The target was a DUF1934 domain-containing protein from Eggerthia catenaformis. Its binding site lay mostly on β-strands, where hydrophobic and aromatic residues such as F11, Y76, I83 and M85 sat among polar ones, with loops contributing E42, P79 and Y80.

Target sequence: MNKQIHYKAIFQNNQNQNKVEYCRIGNYEYQESLHHLSFDIEETPVHISYNEHQVKLVHGTSELNFKKDIEIANSYQTPYGNIEMISKIRNMKADDHKLHLIYDLYQDNHLITTVYLLVKFEDIHS

The starting binder was a 114-residue nanobody that met this site through all three complementarity-determining regions (CDRs) and part of its framework. Residues are numbered sequentially along each chain rather than by an antibody scheme.

Starting nanobody: QVQLQESGGGLVQAGGSLRLSCAASGSVSILNRMGWYRQAPGKQREFVAISVGGLTLYAGSVKGRFTISRDNAKNTVYLQMNSLEPEDTAVYYCNVRKAGRDYWGQGTQVTVSA

Here is the predicted structure of the unmutated complex.
Amino acid sequence: MNKQIHYKAIFQNNQNQNKVEYCRIGNYEYQESLHHLSFDIEETPVHISYNEHQVKLVHGTSELNFKKDIEIANSYQTPYGNIEMISKIRNMKADDHKLHLIYDLYQDNHLITTVYLLVKFEDIHS
Amino acid sequence: QVQLQESGGGLVQAGGSLRLSCAASGSVSILNRMGWYRQAPGKQREFVAISVGGLTLYAGSVKGRFTISRDNAKNTVYLQMNSLEPEDTAVYYCNVRKAGRDYWGQGTQVTVSA
Repeated sequence: MNKQIHYKAIFQNNQNQNKVEYCRIGNYEYQESLHHLSFDIEETPVHISYNEHQVKLVHGTSELNFKKDIEIANSYQTPYGNIEMISKIRNMKADDHKLHLIYDLYQDNHLITTVYLLVKFEDIHS
Repeated sequence: QVQLQESGGGLVQAGGSLRLSCAASGSVSILNRMGWYRQAPGKQREFVAISVGGLTLYAGSVKGRFTISRDNAKNTVYLQMNSLEPEDTAVYYCNVRKAGRDYWGQGTQVTVSA
């Protein structure tokens, strides 16, 4: 089902911030007790799967997994080796209209980034 | 098609610094992975640093000495290399992942003398 998707992210490294905001038309499905969003940002496919307990973020071939109250090991693929990271949810609010996710990524027990992600989606009147 | 133009390589004494630049043809977003890899003579190419979605990741051998940064308005990624050691001698390659494909620069030589 097509939806208008608003994607906003704030990426924070120490005191530096990078902010992005996109509005795209994408596809929404509710399947296997997960909300599934698919859209493109500047030719990069983005797939987000979530419910109230877990999130999977796919940007191109990069996949990050998150579960509420649990730190998760992620292996980030590069052409010449994989990078091990730990993901941790700081806060999550999720329903059938939005995902608001605040998460941390760690490498070698050091916090490397905090991300404030807000994804909202709504019906397209056609 | 993304074409990559690398610059900034050269010869430097141990303990010195160099800054590499890589400009990409066409637009890139913060969600496109940009990064640096290196290959020393007789060794496999290895990961050095990447930047994607505000995430910066480093190989353990360079962490604390190298800093990746990017200017998305200029479609350019940088590698600031400080406290260089002879073991950092290699050809450094720029990489961009866009539209499901990896694009590579021609490489720039960095030589660190004792």

Binding was never measured, and all structures and outcomes below came from structure prediction. Each variant was made from the best design so far, the incumbent, and compared with it.

## Variant 1: N32S

In CDR1, N32 formed a hydrogen bond with the target's T44. N32S scored level with the starting design, which remained the incumbent. The shorter serine only grazed T44, suggesting that the original bond contributed little.

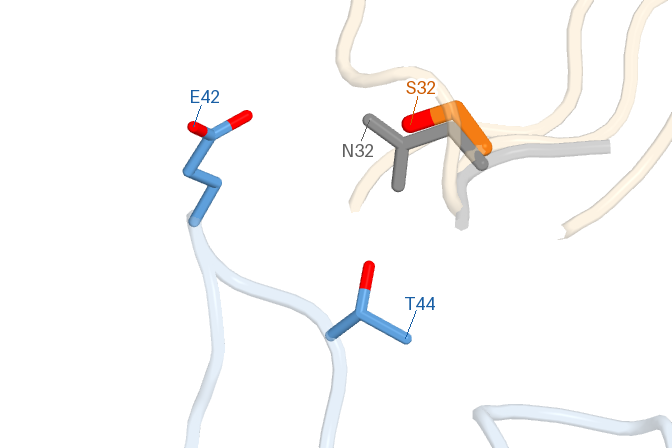
N32S beside the target's E42 and T44, with the old side chain gray, the new one orange and target residues blue. Each close-up shows one of several predicted models, with close polar atoms joined by dashes; the discussion ignores those that don't recur across predictions.

## Variant 2: G53D

G53 in CDR2 made only marginal contact with the target's F11. Computed binding held steady with G53D, which was not retained. The aspartate hydrogen-bonded to the target's H59 and S62 and leaned against H59, but the cost of stripping water from a carboxylate may have offset these gains.

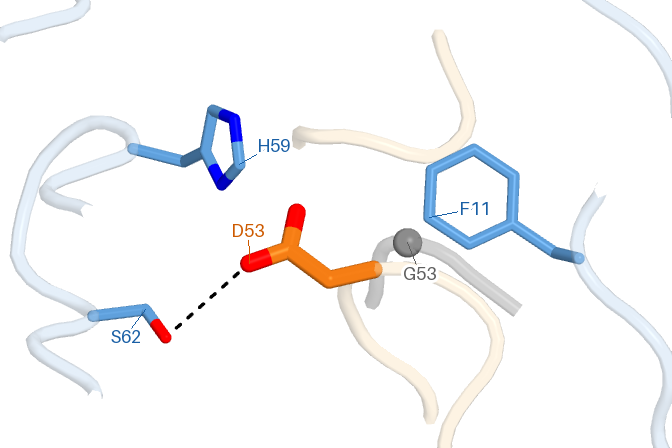
G53D with the target's F11, H59 and S62.

## Variant 3: I50K+G53K

Two lysines entered CDR2, replacing I50, which rested on the target's Y76 and I83, and G53, near its F11. Predicted affinity fell steeply. The complex could not be modelled reliably. Charge against this hydrophobic surface was a plausible cause, although the two mutations were not separated.

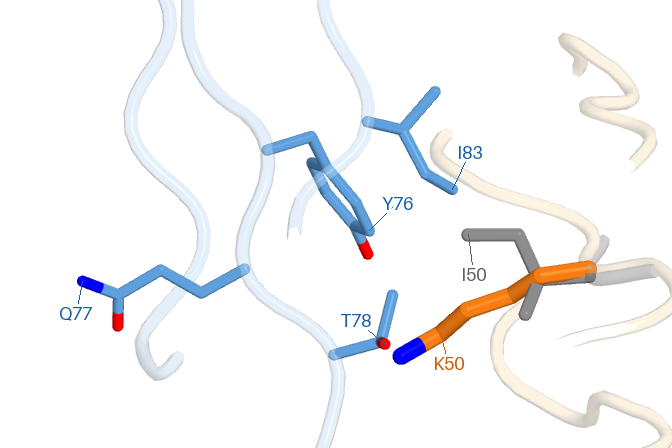
I50K laid onto the earlier design's pose, with the target's Y76, Q77, T78 and I83.

## Variant 4: L31I+V52L

L31 in CDR1 lay against the target's I41 and H59, and V52 in CDR2 against its Y76. The modelled interaction was essentially unchanged, and the pair was dropped. Both replacements kept those partners and I31 added the target's Y22, while the binder's S29 and I30 each lost some packing. These conservative exchanges appeared to redistribute contact without improving it.

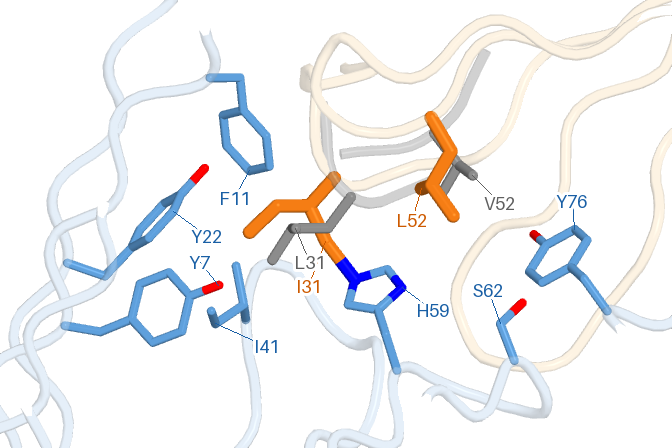
L31I+V52L among target residues including Y22, I41, H59 and Y76.

## Variant 5: L55M

L55 in CDR2 occupied a hydrophobic patch formed by the target's M85, L105 and I112. L55M scored above the starting design and became the incumbent. Methionine kept all three partners and also reached the target's Y76, while the binder's L31 picked up the target's F11. The longer, more flexible side chain probably filled the patch better.

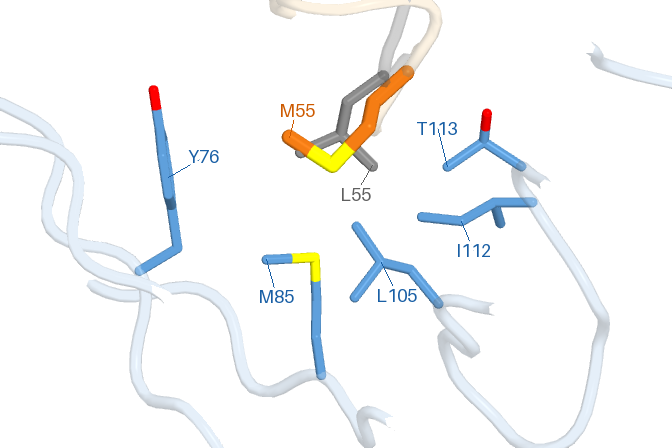
L55M with the target's Y76, M85, L105, I112 and T113.

## Variant 6: G54R+L57R

Arginine replaced two CDR2 residues: G54, whose backbone bonded to the target's N13, and L57, which covered its I83, M85, Q107 and I112. Computed binding went down sharply. No dependable pose emerged. Crowding at position 54 or charge on the largely nonpolar surface under position 57 could each have been responsible.

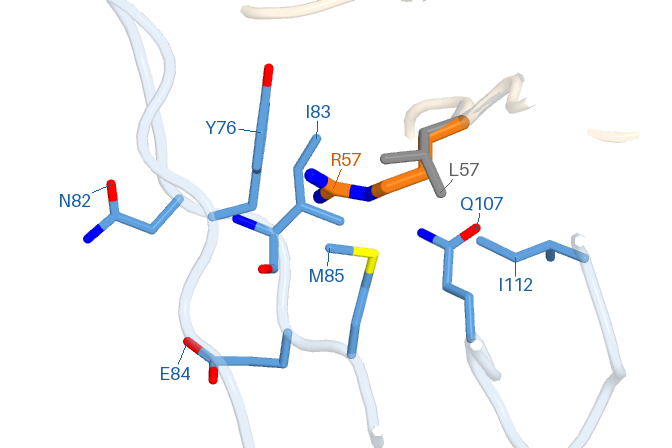
L57R superimposed on the earlier design's pose, near the target's I83, M85, Q107 and I112.

## Variant 7: M55R

The binder's M55 touched the target's Y76, M85, L105 and I112. With M55R, the modelled interaction became weaker, so methionine stayed. Arginine kept the last three contacts and added T113, but lost Y76. Its aliphatic stem could imitate methionine, whereas its charged tip presumably suited the patch poorly.

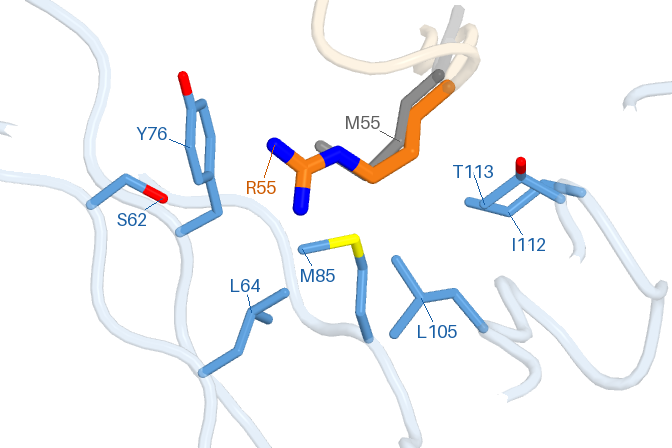
M55R with target residues including Y76, M85, L105, I112 and T113.

## Variant 8: Y58S

Y58 in CDR2 only brushed the target's Q107. Predicted affinity neither rose nor fell appreciably with Y58S, and the incumbent stood. Serine bonded to Q107 through its backbone, an interaction that needs no particular side chain, so the aromatic ring seemed dispensable.

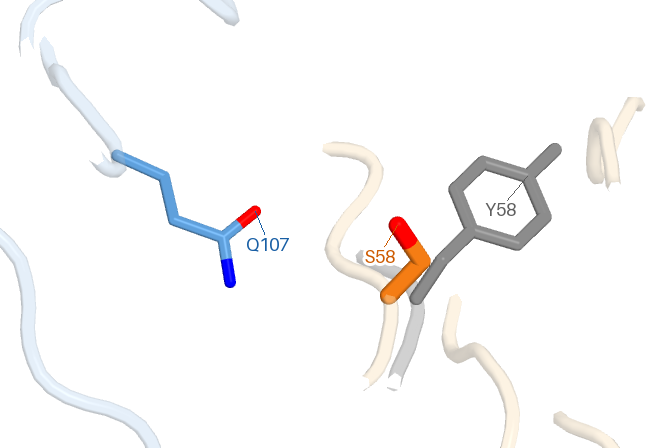
Y58S next to the target's Q107.

## Variant 9: R97F

R97 in CDR3 donated a hydrogen bond to the target's T61. Computed binding went up with R97F, which joined L55M in the incumbent. The phenylalanine settled against the target's G60, and the backbone of the binder's A99 gained a hydrogen bond to the target's T44. Glycine leaves its backbone exposed, which may have suited a flat ring better than a flexible, charged chain.

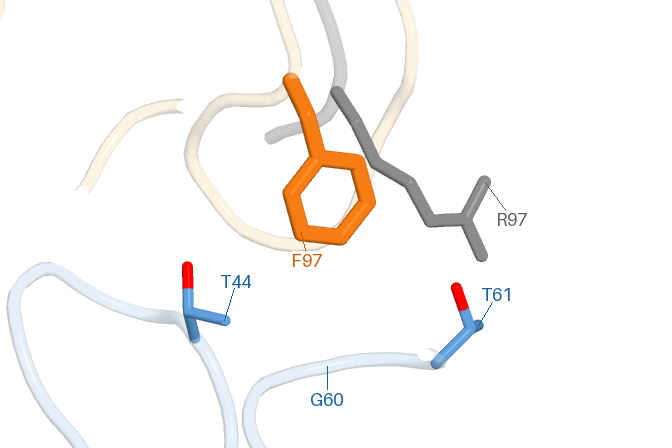
R97F with the target's T44, G60 and T61.

## Variant 10: M55R+A99G

M55, now against the target's Y76, M85, I112 and T113, was mutated together with A99, whose backbone bonded to the target's T44. The variant scored far below the incumbent. R55 hydrogen-bonded to the target's S62 and lay among L64, M85 and L105. G99 lost the T44 bond, and the binder's F97 left the target's G60. Variant 7 cast suspicion on the arginine, but this pair could not apportion the loss.

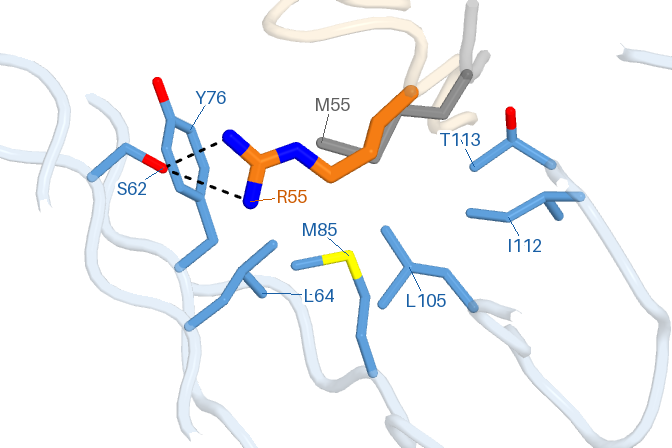
M55R with target residues including S62, L64, M85 and L105.

## Variant 11: A99G

Here A99G was made alone, removing the methyl group from the CDR3 residue bonded to the target's T44. The modelled interaction stayed much the same, and alanine was kept. Glycine preserved the backbone bond, pointing to M55R as the main liability in the preceding pair.

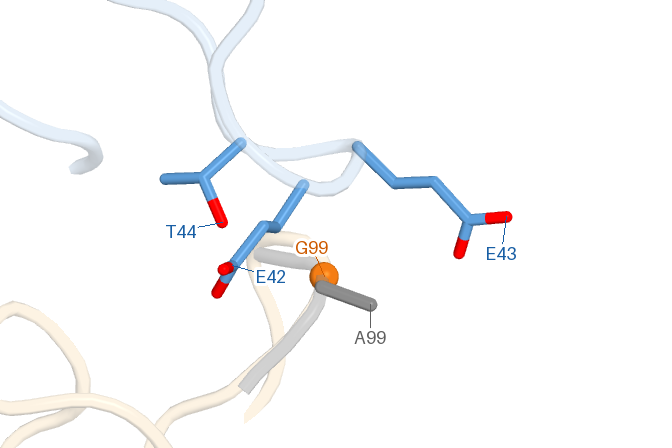
A99G beside the target's E42, E43 and T44.

## Variant 12: L57G

L57G removed the CDR2 side chain that covered the target's I83, M85, Q107 and I112. Predicted affinity fell a long way. Glycine scarcely reached I83 and Q107, the binder shifted, and its L31 lost the target's F11 and Y22. The leucine therefore seemed both to bury hydrophobic surface and to hold the nanobody in position.

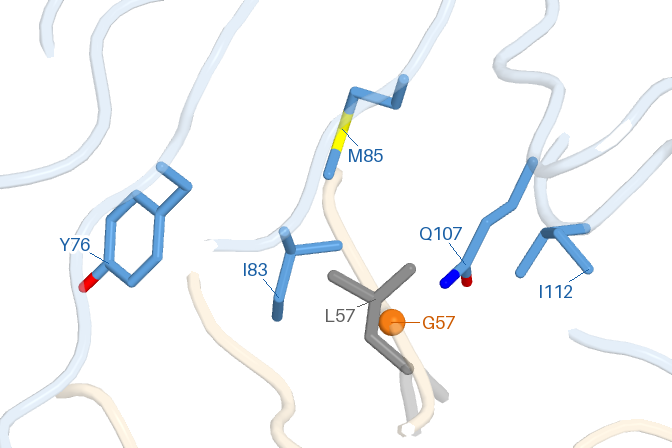
L57G with the target's Y76, I83, M85, Q107 and I112.

## Variant 13: G53I+M55R

This pair altered G53, loosely adjacent to the target's F11, T113 and V115, and M55, seated on its Y76, M85, I112 and T113. Computed binding went down heavily. I53 met the target's F11 and H59, while R55 again bonded to S62 amid L64, M85 and L105. The arginine was the likelier cause, and the isoleucine's own effect remained unknown.

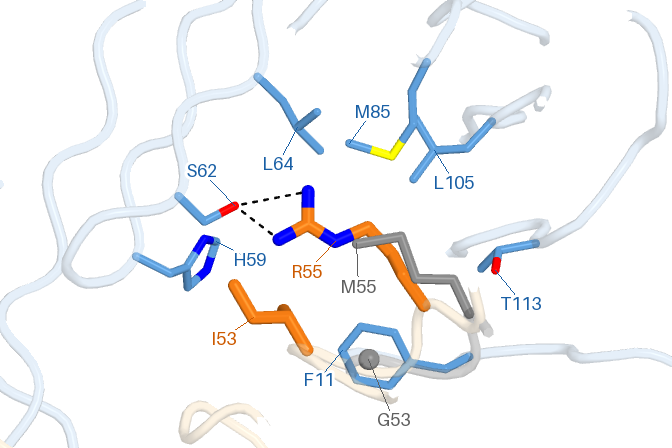
G53I+M55R among target residues including F11, H59, S62, L64, M85 and L105.

## Variant 14: D102I

D102 in CDR3 lay at the edge of the interface, just within reach of the target's P79. D102I scored below the incumbent. Isoleucine found no lasting partner, and the pose moved, with contacts both gained and lost in CDR1 and the framework. The local contacts did not explain the decline.

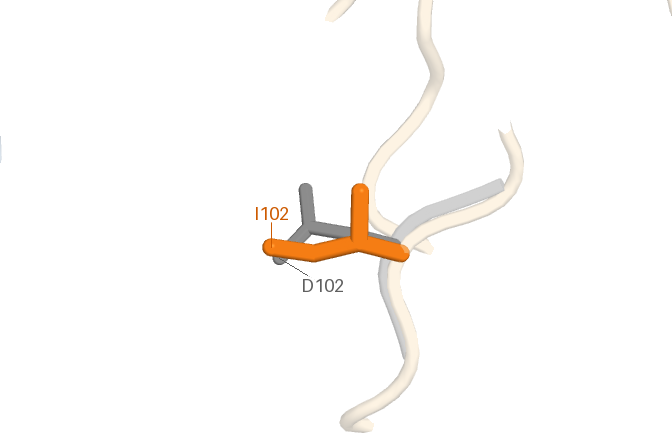
D102I, with the old binder laid onto the new pose and no target residue close enough to draw.

## Variant 15: M55R

M55R was next made alone in the incumbent carrying F97, again replacing the methionine that touched the target's Y76, M85, I112 and T113. The modelled interaction became far weaker. The binder could not be placed with confidence. Arginine thus sufficed for a loss like those of variants 10 and 13, consistent with a patch that disfavored charge.

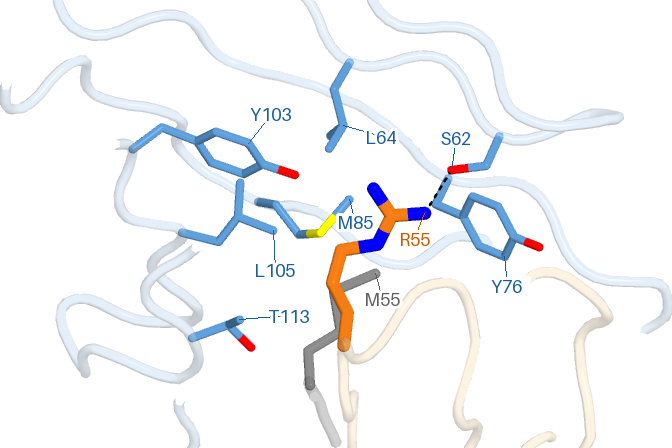
M55R with target residues including S62, L64, Y76, M85 and L105.

## Variant 16: A99K

The binder's A99 engaged the target's T44 through its backbone. A99K scored about even with the incumbent and was not adopted. Lysine kept that bond and formed a salt bridge with the target's E43, while the binder's S29 lost its bond to E42. Salt bridges on loops often yield little because water competes for both charges, which may have applied here.

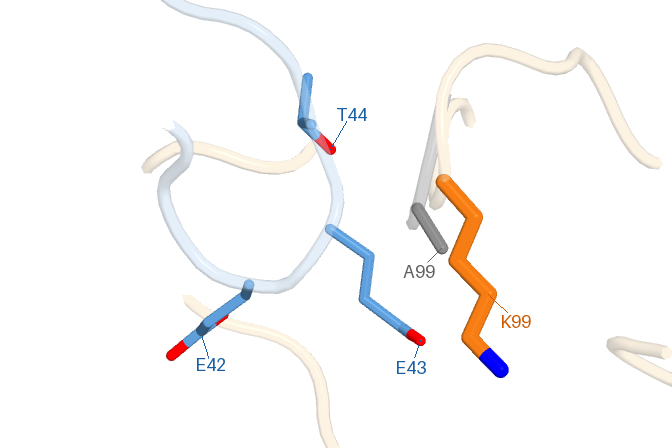
A99K with the target's E42, E43 and T44.

## Variant 17: N32L+Y58F

N32 in CDR1 by now barely reached the target's E42, and Y58 in CDR2 bonded through its backbone to the target's Q107. Predicted affinity fell with the double mutation. F58 kept the bond, L32 only skimmed the target's E42, T44 and H59, and the binder's I30 lost the target's F11. Leucine may have been ill-suited to such polar surroundings, but neither mutation was tested alone.

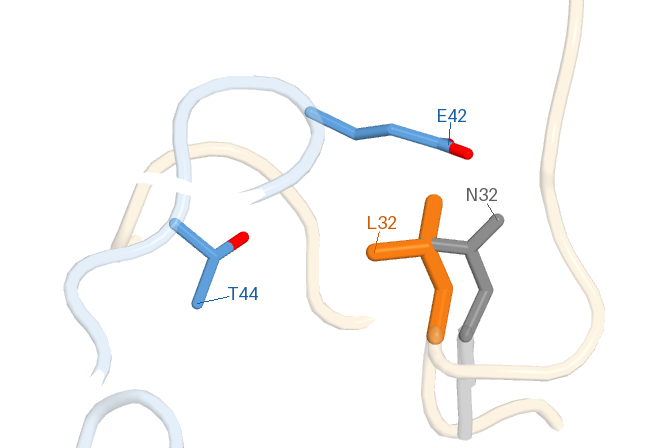
N32L near the target's E42 and T44.

## Variant 18: R33T+G53V

R33 in CDR1 had only glancing contacts with the target's S62, Y76, Q77 and P79, as did G53 with its F11, T113 and V115. The modelled interaction became stronger, and both mutations entered the incumbent. In a shifted pose, T33 lay against the target's Y80 and V53 against its Y76, and the binder's S27 replaced S29 in bonding to the target's E42. Compact branched side chains may have allowed closer seating on the two tyrosines, though neither mutation could be credited individually.

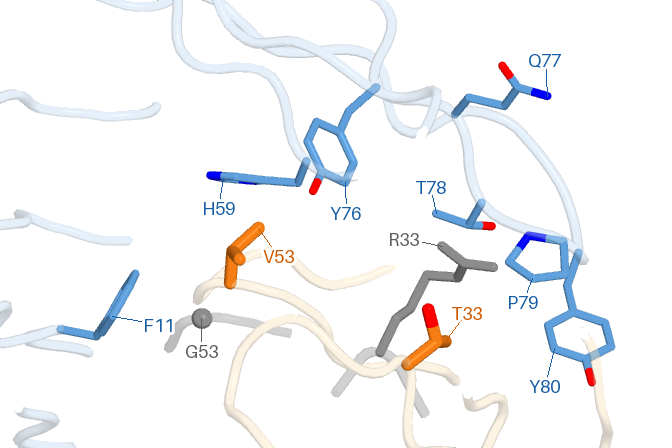
R33T+G53V among target residues including F11, H59, Y76, P79 and Y80.

## Variant 19: T56I

T56 in CDR2 made a backbone hydrogen bond to the target's Q107. Computed binding went down markedly with T56I, which was discarded. Isoleucine lay against the target's N13 instead, and a new salt bridge between the binder's K98 and the target's E43 did not compensate. Since the lost bond belonged to the backbone, the larger nonpolar side chain may have acted by displacing the loop.

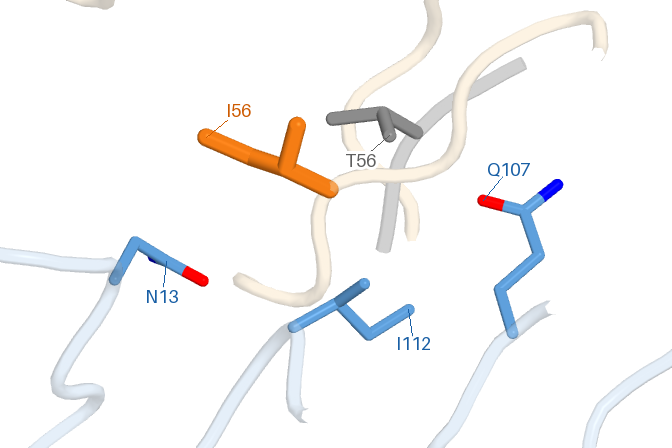
T56I with the target's N13, Q107 and I112.

## The final design and what the predictions favored

The best design was variant 18, carrying R33T+G53V+L55M+R97F. It scored far above the starting nanobody, although its predicted interface was only moderately confident.

Final nanobody: QVQLQESGGGLVQAGGSLRLSCAASGSVSILNTMGWYRQAPGKQREFVAISVVGMTLYAGSVKGRFTISRDNAKNTVYLQMNSLEPEDTAVYYCNVFKAGRDYWGQGTQVTVSA

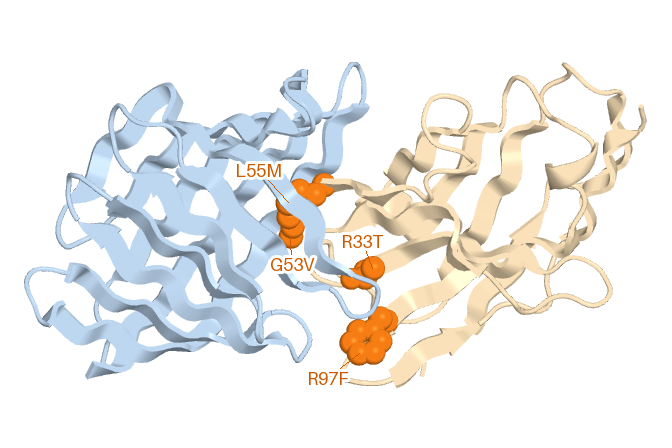
The final complex, with the target pale blue, the binder pale orange and side chains differing from the start as orange spheres.

The predictions favored a hydrophobic CDR2 at the heart of the interface. Methionine was the preferred residue tested at binder position 55, finally covering the target's Y76, I83, M85 and L105. Leucine at 57 covered the target's G81 and I83, and valines at 52 and 53 met its Y76. Backbone bonds from the binder's G54 and T56 to the target's N13 and Q107 flanked this core.

Around it, the nonpolar I30 and L31 of CDR1 covered the target's F11, V20, I41 and H59. Phenylalanine was favored over arginine at binder position 97 and ended against the target's P79. The neighboring Y80 was met by the binder's small T33 and aromatic Y37, with hydrogen bonds from N95 and D102.

The predictions argued against arginine at binder position 55, removal of the side chain at 57, isoleucine at 56 or 102, and the paired positive charges tried in CDR2. New polar contacts from 53 or 99 brought no net gain. Overall, they favored uncharged, well-fitted side chains on the target's hydrophobic strands and tyrosines, with polar residues kept around them.